Shaping a helical minibinder for the toxin MazF

A protein surface made largely of loops and polar side chains is comfortable in water, so any partner must repay the cost of pushing that water aside. This is the problem posed by a site on the toxin MazF from Synechococcales, approached here with a 74-residue helical minibinder.

The target sequence is: MTRLALRRGTVVTVASPGAYSGRPRPALVVQADRWLQAHPSVTLCPLTSTLIDAPLVRIPVAPTPHNGLRKPSQLMVDKLFTVPIQAVGELVGQLELQPLHELDLALRGWLELH

The starting binder is: SVEEAILGFYVDYFRRLVDRARREGEDRRAVYEDRASDEIFDAVMDLGIATSLGPAELRAFGRRLARELEEWIQ

Backbone model:
């Protein structure tokens, strides 16, 4: 398998080659669809099950069969990162429209976009 | 230091999870098995974002955090 069928809002696993542990972790594709076709890297928003009360930068995501998450999670709006496409592991699911919309609003605030 | 702040945050978060589990009569080892790898991954990512440490230093930090979490449940 060389390339996943990614689109914005897809939940994937990502390897962390510089980190402890070889366990892949979930992240959300936030890169626009047209840049996902052949671009050599992908920009992601990490997901965590370490939950904190920080509503401006954390978007809660309940686990569902559709999104493929297994624990209550938060998107970490303040920790966007970009990896080579080869660092993306599996397609896990698709984020529901409501949390994706909440993420879009939070990203506008985080990045000061109008 | 940024390293000590990140370590402290994740150890404190884990302590609260263990304290809650203890009050509810749940097994501390089960909390560790459920949570530790997620916390370590997140903490190492935070440190890597916040510093210029290389992979070896980041792995050493992850092992340090793992030892601290495990000590908490003993």
């Amino acid at each position: 398998m060389t390339r996943l069928a990614l689109r914005r809002g897809t939940v994937v696993t990502v390897a962390s080659p510089g980190a402890y542990s070889g366990r892949p972790r979930p992240a959300l594709v936030v890169q626009a669809d047209r840049w996902l076709q052949a671009h050599p890297s992908v920009t992601l928003c990490p997901l965590t099950s370490t939950l904190i009360d920080a509503p401006l930068v954390r978007i809660p995501v309940a686990p569902t069969p559709h999104n493929g998450l297994r624990k209550p999670s938060q998107l970490m709006v303040d920790k966007l990162f970009t990896v080579p496409i080869q660092a993306v592991g599996e397609l896990v699911g698709q984020l529901e429209l409501q949390p994706l919309h909440e993420l879009d609003l939070a990203l506008r605030g985080w990045l000061e976009l109008h | 230091s940024v390293e000590e702040a990140i370590l402290g945050f994740y150890v404190d978060y884990f302590r609260r999870l263990v304290d809650r589990a203890r009050r509810e009569g749940e097994d501390r080892r089960a909390v560790y098995e459920d949570r530790a790898s997620d916390e370590i991954f997140d903490a190492v990512m935070d440190l890597g974002i916040a510093t210029s440490l290389g992979p070896a230093e980041l792995r050493a930090f992850g092992r340090r955090l793992a030892r601290e979490l495990e000590e908490w449940i003993q």

All structures and changes in binding here come from computation, not measurement. Each round makes substitutions in the incumbent, the best binder so far, and is judged against it. The starting binder cannot be placed reliably on MazF.

What does F9->Y + Y13->F do? It is expected to hurt. The pair in effect moves a hydroxyl group from one aromatic ring of the binder's first helix to another. Neither version has a dependable placement on the target, so contacts cannot explain the loss, and the start remains the incumbent.

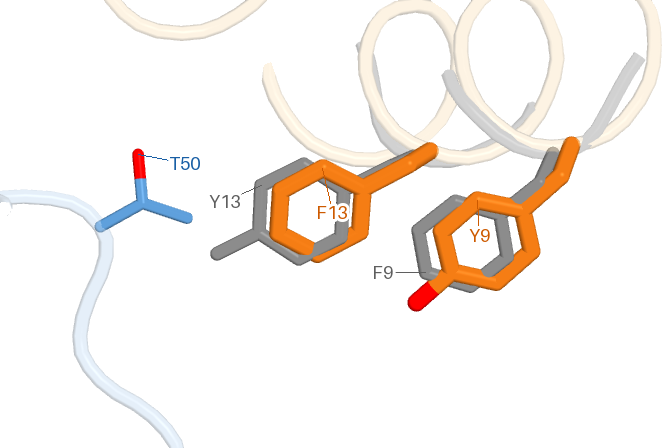
F9->Y + Y13->F near target T50, with the old binder laid onto the new pose, old side chains in gray, new ones in orange and target residues in blue. In every panel, a dashed line is a polar contact in that particular model; the text goes by what most predictions agree on, which may be fewer bonds.

How does D46->K + A66->L fare? It is computed to be unfavorable and is dropped. A charge is reversed on the second helix and a small side chain enlarged on the third, but with the binding geometry still uncertain, the cause is open.

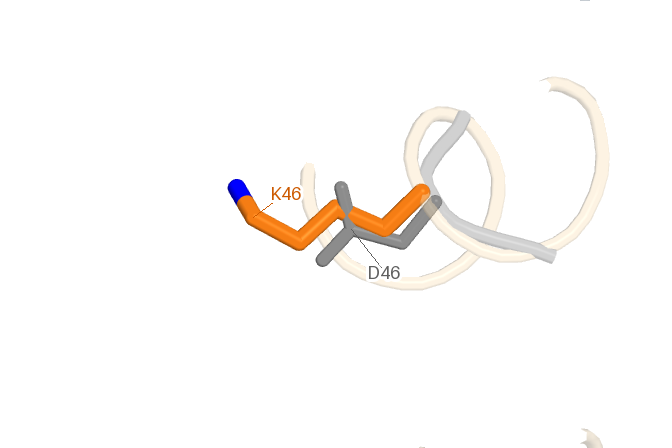
D46->K, with the old binder laid onto the new pose and no target residue near enough to draw.

Does R35->A + P55->E make a difference? Predicted binding is about the same. The second helix loses a positive charge and the third trades a rigid proline for an acid, yet no trustworthy pose emerges. The incumbent stays.

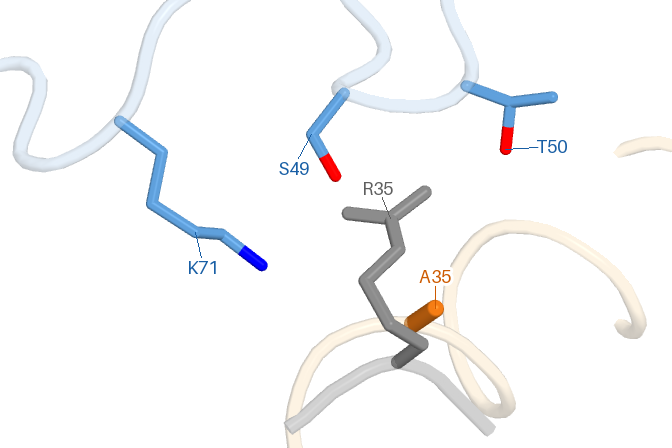
R35->A with target S49, T50 and K71.

What follows from Y10->L + R59->L? The modelled interaction gets weaker. Leucines replace an aromatic residue on the first helix and a basic one on the third. These greasy side chains bring no settled docking arrangement, and neither is kept.

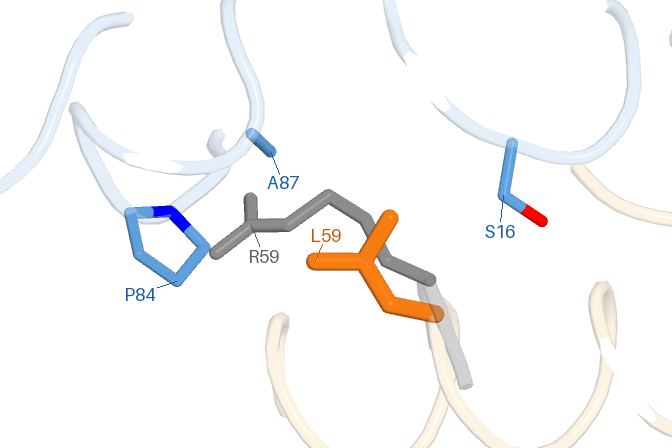
R59->L with target S16, P84 and A87, the old binder laid onto the new pose.

What about Y10->D + D38->Q? This is predicted to diminish binding, and it is set aside. An acid appears on the first helix while one disappears from the second, but the placement is too doubtful to assign partners to either.

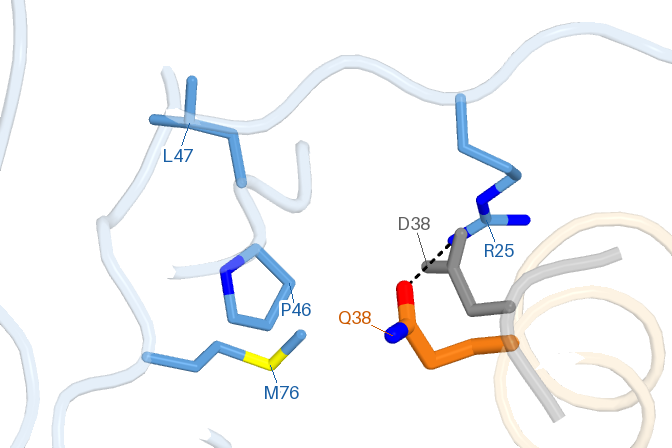
D38->Q with target R25, P46, L47 and M76, the old binder laid onto the new pose.

And Y10->Q + D38->E? It is predicted to be deleterious, again without a reliable pose, so the start still stands. Here binder position 38 keeps its charge on a longer side chain. All three pairs that remove binder Y10 lose ground, which hints that the tyrosine is useful, although it never changes alone.

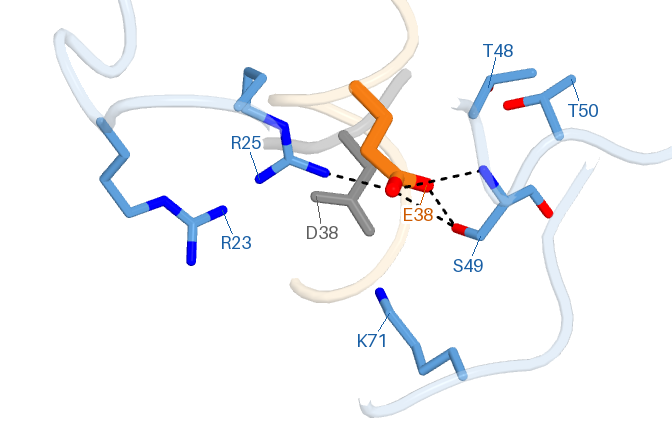
D38->E with target R23, R25, T48, S49, T50 and K71.

What happens with E39->V + F41->D? The modelled interaction gets much stronger, and this variant becomes the incumbent. The binder now has a well-defined position on MazF. Its new D41, on the second helix, hydrogen bonds to the backbone of target Y20 and S21 and to the S21 side chain, while resting against target S21 and R25. A small carboxylate can accept hydrogen bonds from a loop in a way that a phenyl ring cannot, and the nearby arginine should suit its charge. Binder V39 only grazes target T50. The contacts point to D41 as the likelier cause, but removing the glutamate at binder position 39 may also matter.

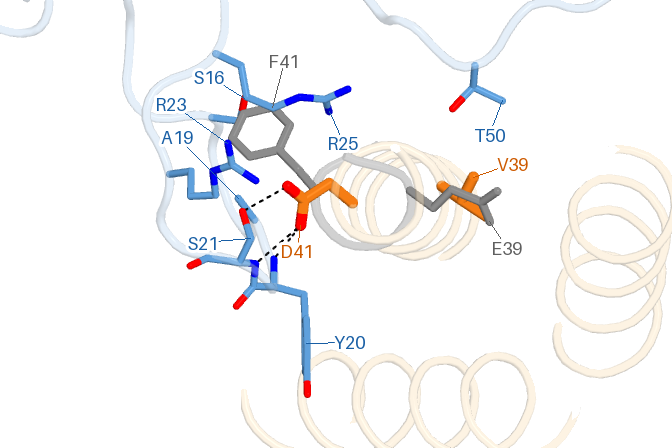
E39->V + F41->D with target A19, Y20, S21, R23, R25 and T50.

Where does D42->Y + A66->L lead? It is expected to hurt badly and is discarded. In the incumbent, binder D42 forms a salt bridge with target R25 and hydrogen bonds to target T48 and T50, while binder A66 lies against target Y20. After the substitutions, the binder can no longer be placed with confidence. Tyrosine cannot supply the salt bridge and may be too large for this polar niche, though the leucine could also crowd target Y20.

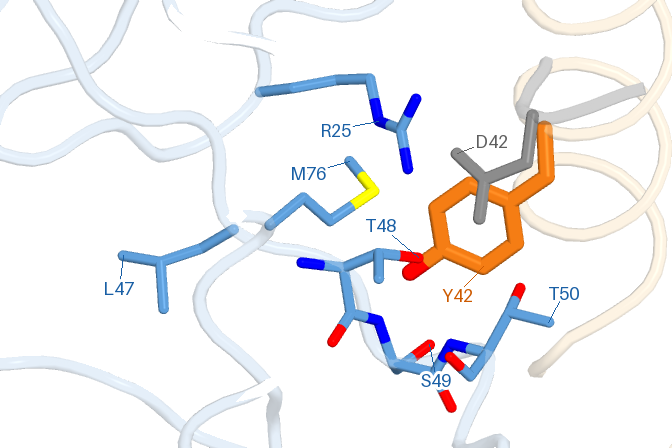
D42->Y with target R25, T48, T50 and M76, the variant laid onto the earlier design's pose.

What is the effect of S37->L + W72->L? It is predicted to boost binding, and both substitutions are carried forward. Binder S37 hydrogen bonds to target R23, whereas L37 lies against both S21 and R23 of the target. Around it, binder D38 and D41 gain salt bridges to target R23, and binder Y10 settles against target T50. Perhaps the longer side chain helps hold the arginine where the acids can reach it. Binder position 72, on the third helix, has no lasting target contact in either form, but an indirect contribution cannot be excluded.

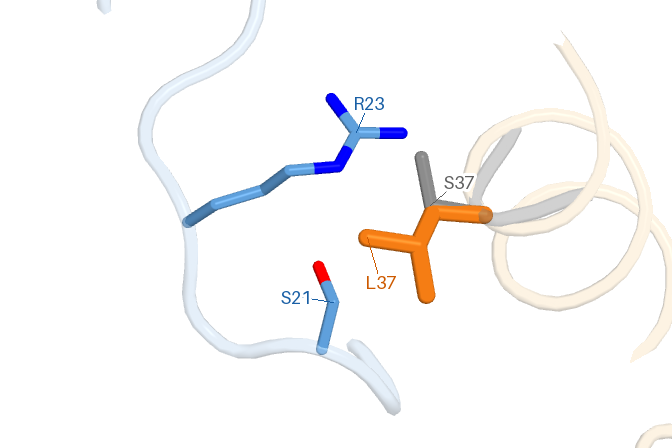
S37->L with target S21 and R23.

How does E4->S + L37->E compare? It is predicted to be neutral, so the incumbent is retained. Binder E37 still leans on target S21 and exchanges leucine's packing against target R23 for a salt bridge, plausibly an even trade. Binder position 4, on the first helix, makes no steady contact either way.

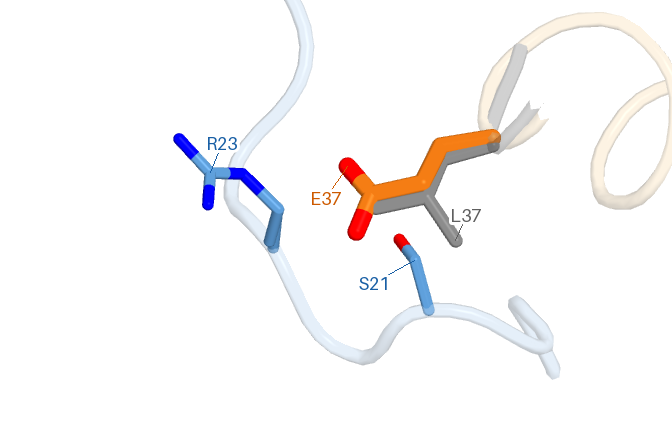
L37->E with target S21 and R23.

What comes of F9->W + M45->W? It is computed to be strongly unfavorable and is not kept. Binder W9 touches target I52, as F9 does. On the second helix, however, M45 lies along target K79, while W45 meets target R25 and F81 instead. Binder D38 loses its salt bridge to target R25, binder Y10 and L37 lose their packing on target T50 and R23 respectively, and binder R35 comes near the like-charged target K71. The bulky rings seem to disturb the surrounding fit, though their separate shares are unknown.

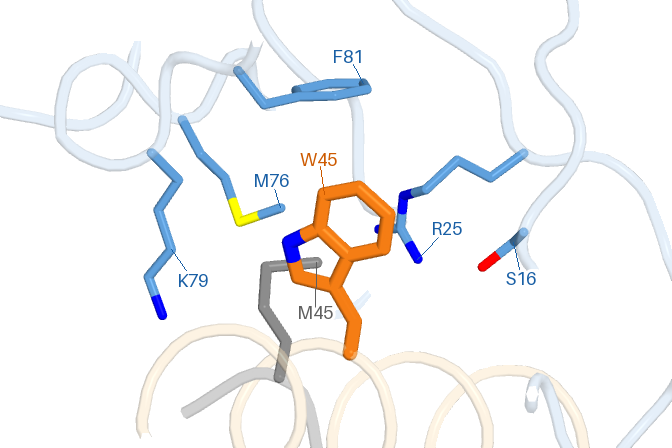
M45->W with target S16, R25, M76, K79 and F81.

Does R59->A + R63->I shift the balance? The modelled interaction is essentially unchanged, and so the incumbent stays. Both positions are on the third helix, near target Y20. Binder position 59 only brushes that ring before and after, while the packing of R63 dwindles to a glancing touch with I63. Neither arginine appears essential.

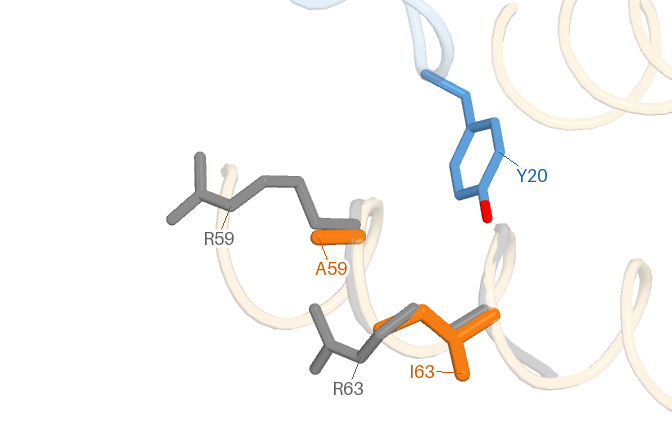
R59->A + R63->I with target Y20.

What does F9->K + R35->D bring? It is predicted to diminish binding sharply and is rejected. Binder K9 gives up the contact that F9 makes with target I52, a hydrophobic side chain poorly matched to a charged one. Binder D35 gains a salt bridge to target K71 in place of the hydrogen bond from R35 to the backbone of target S49. Binder D38 also lets go of that backbone, and binder D41 trades packing on target R25 for a salt bridge. The new charge pairs apparently cannot make up for what is lost.

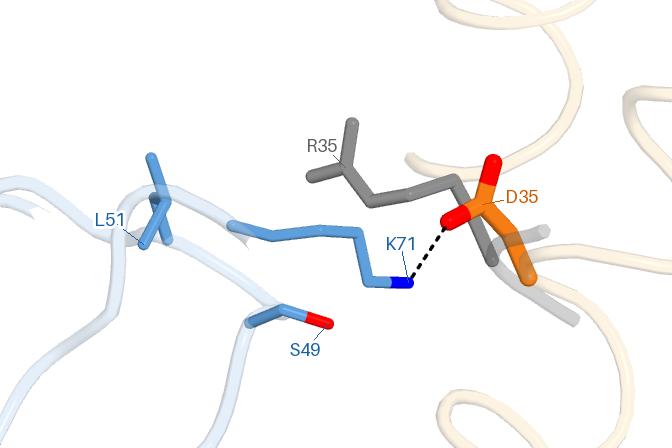
R35->D with target S49, L51 and K71.

How does the binder take V44->W + G62->L? The modelled interaction gets much weaker, leaving the incumbent in place. Binder V44, on the second helix, sits against target Y20, which binder G62 on the third just reaches. In the variant, L62 presses on that tyrosine, while W44 turns to target G18 and A19 and hydrogen bonds to the G18 backbone. Meanwhile binder D38 loses its links to target R25 and the S49 backbone, and binder Y10 leaves target T50. Extra bulk around target Y20 probably levers the binder out of register.

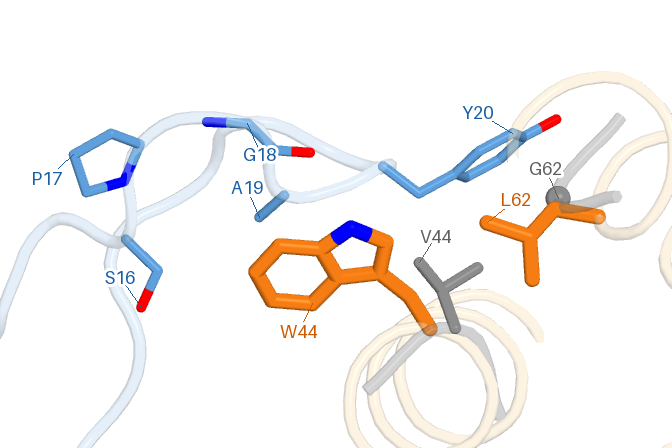
V44->W + G62->L with target S16, P17, G18, A19 and Y20.

What results from R28->L + L37->E? It is computed to make little difference and is not adopted. Binder position 28, on the second helix, has no persistent target partner in either form. Binder E37 keeps the packing against target S21 and R23 and adds a salt bridge to R23. Together with the earlier glutamate variant, this suggests that leucine and glutamate serve about equally here.

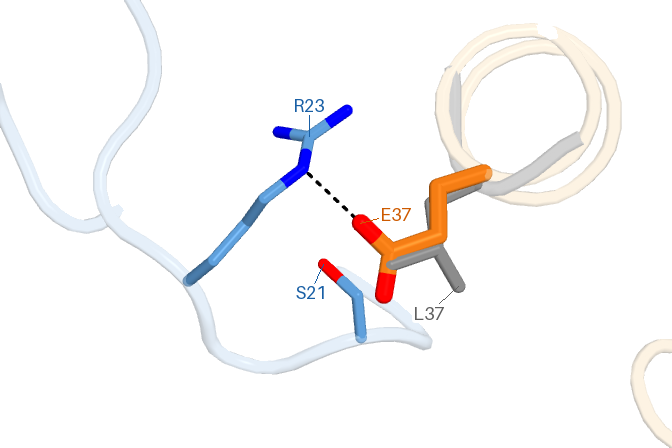
L37->E beside target S21 and R23.

How does Y13->E + I49->Q turn out? It is predicted to be highly deleterious and is dropped. Binder Y13 rests on target T50 and hydrogen bonds to the backbone of target L51, whereas E13 touches target I52 instead. Binder I49, on the second helix, packs against target K79, but Q49 merely skims target K79, L80 and F81. Binder F9 and Y10 lose their packing too, and binder D38 its bond to the target S49 backbone. New contacts from binder L37 to target Y20 and from binder D41 to target R25 do not compensate. Making these positions more polar likely loosens the packing around the charged center.

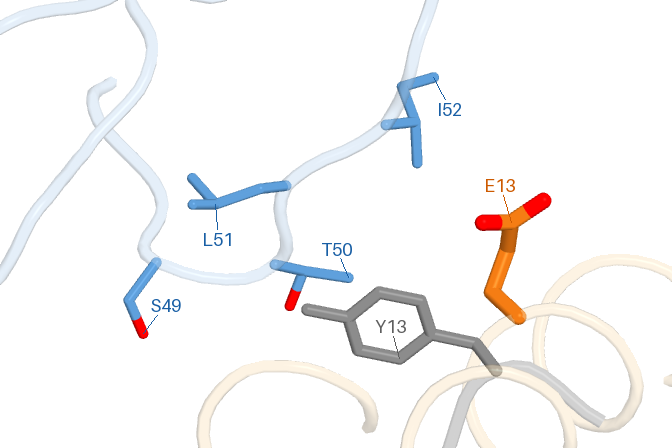
Y13->E with target S49, T50, L51 and I52.

What does D34->V + R63->L do? It is expected to hurt greatly, and the incumbent holds. Binder D34, on the second helix, hydrogen bonds through its backbone to target K71, which V34 scarcely reaches. Binder L63 preserves the packing on target Y20. Elsewhere, binder L37 parts from target S21, binder D38 loses the target S49 backbone, and binder D41 swaps packing on target R25 for a salt bridge. Since binder position 63 tolerates isoleucine in another pair, suspicion falls on V34, which removes an acid near a lysine and is a mediocre helix former. That remains an inference.

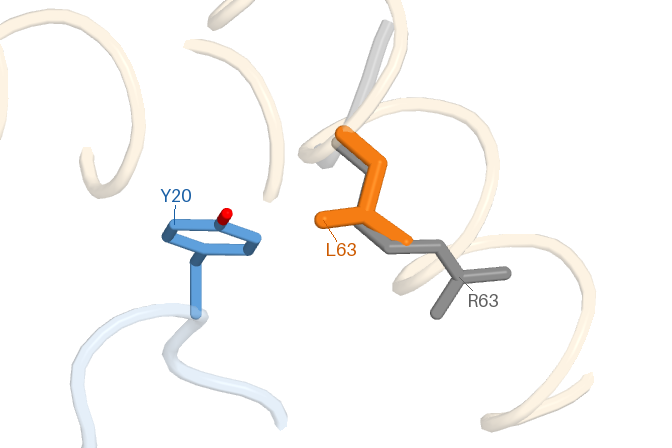
R63->L with target Y20.

The best design overall carries S37->L + E39->V + F41->D + W72->L and is predicted to bind far better than the start, with a confidently modelled interface.

Its sequence is: SVEEAILGFYVDYFRRLVDRARREGEDRRAVYEDRALDVIDDAVMDLGIATSLGPAELRAFGRRLARELEELIQ

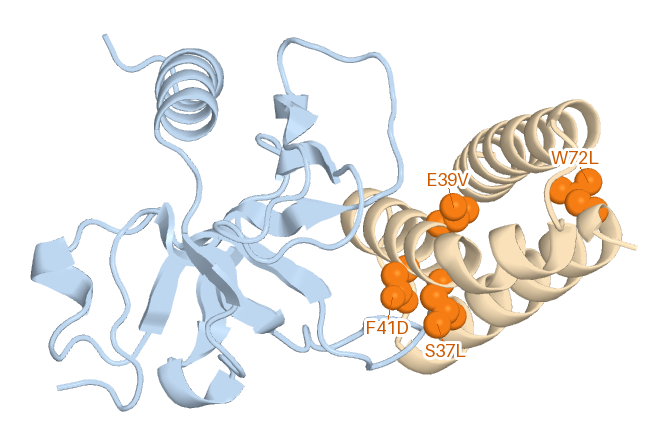
The final complex, with the target in pale blue, the binder in pale orange and side chains that differ from the start as orange spheres.

The predictions favor an acidic second helix set against the target's basic and hydroxyl-bearing residues. Binder D41 engages the target's Y20 and S21 loop and R23, binder D38 joins target R23, R25 and S49, and binder D42 joins target R25, T48 and T50. Farther out, binder D46 pairs with target K79, while binder D34 and R35 hydrogen bond to target K71 and S49. At binder position 37, either leucine or glutamate suits target S21 and R23.

Around this polar center, the predictions favor snug packing: aromatic binder F9, Y10 and Y13 over target T50 to I52, modest hydrophobic binder I40 and V44 against target Y20, and binder M45 and I49 along target K79. Because substitutions come in pairs, the cautions about single positions are tentative. The models disfavor large rings at binder positions 41, 42, 44 and 45, replacement of the first helix's contacting aromatics, and new salt bridges bought at the expense of existing packing and backbone hydrogen bonds.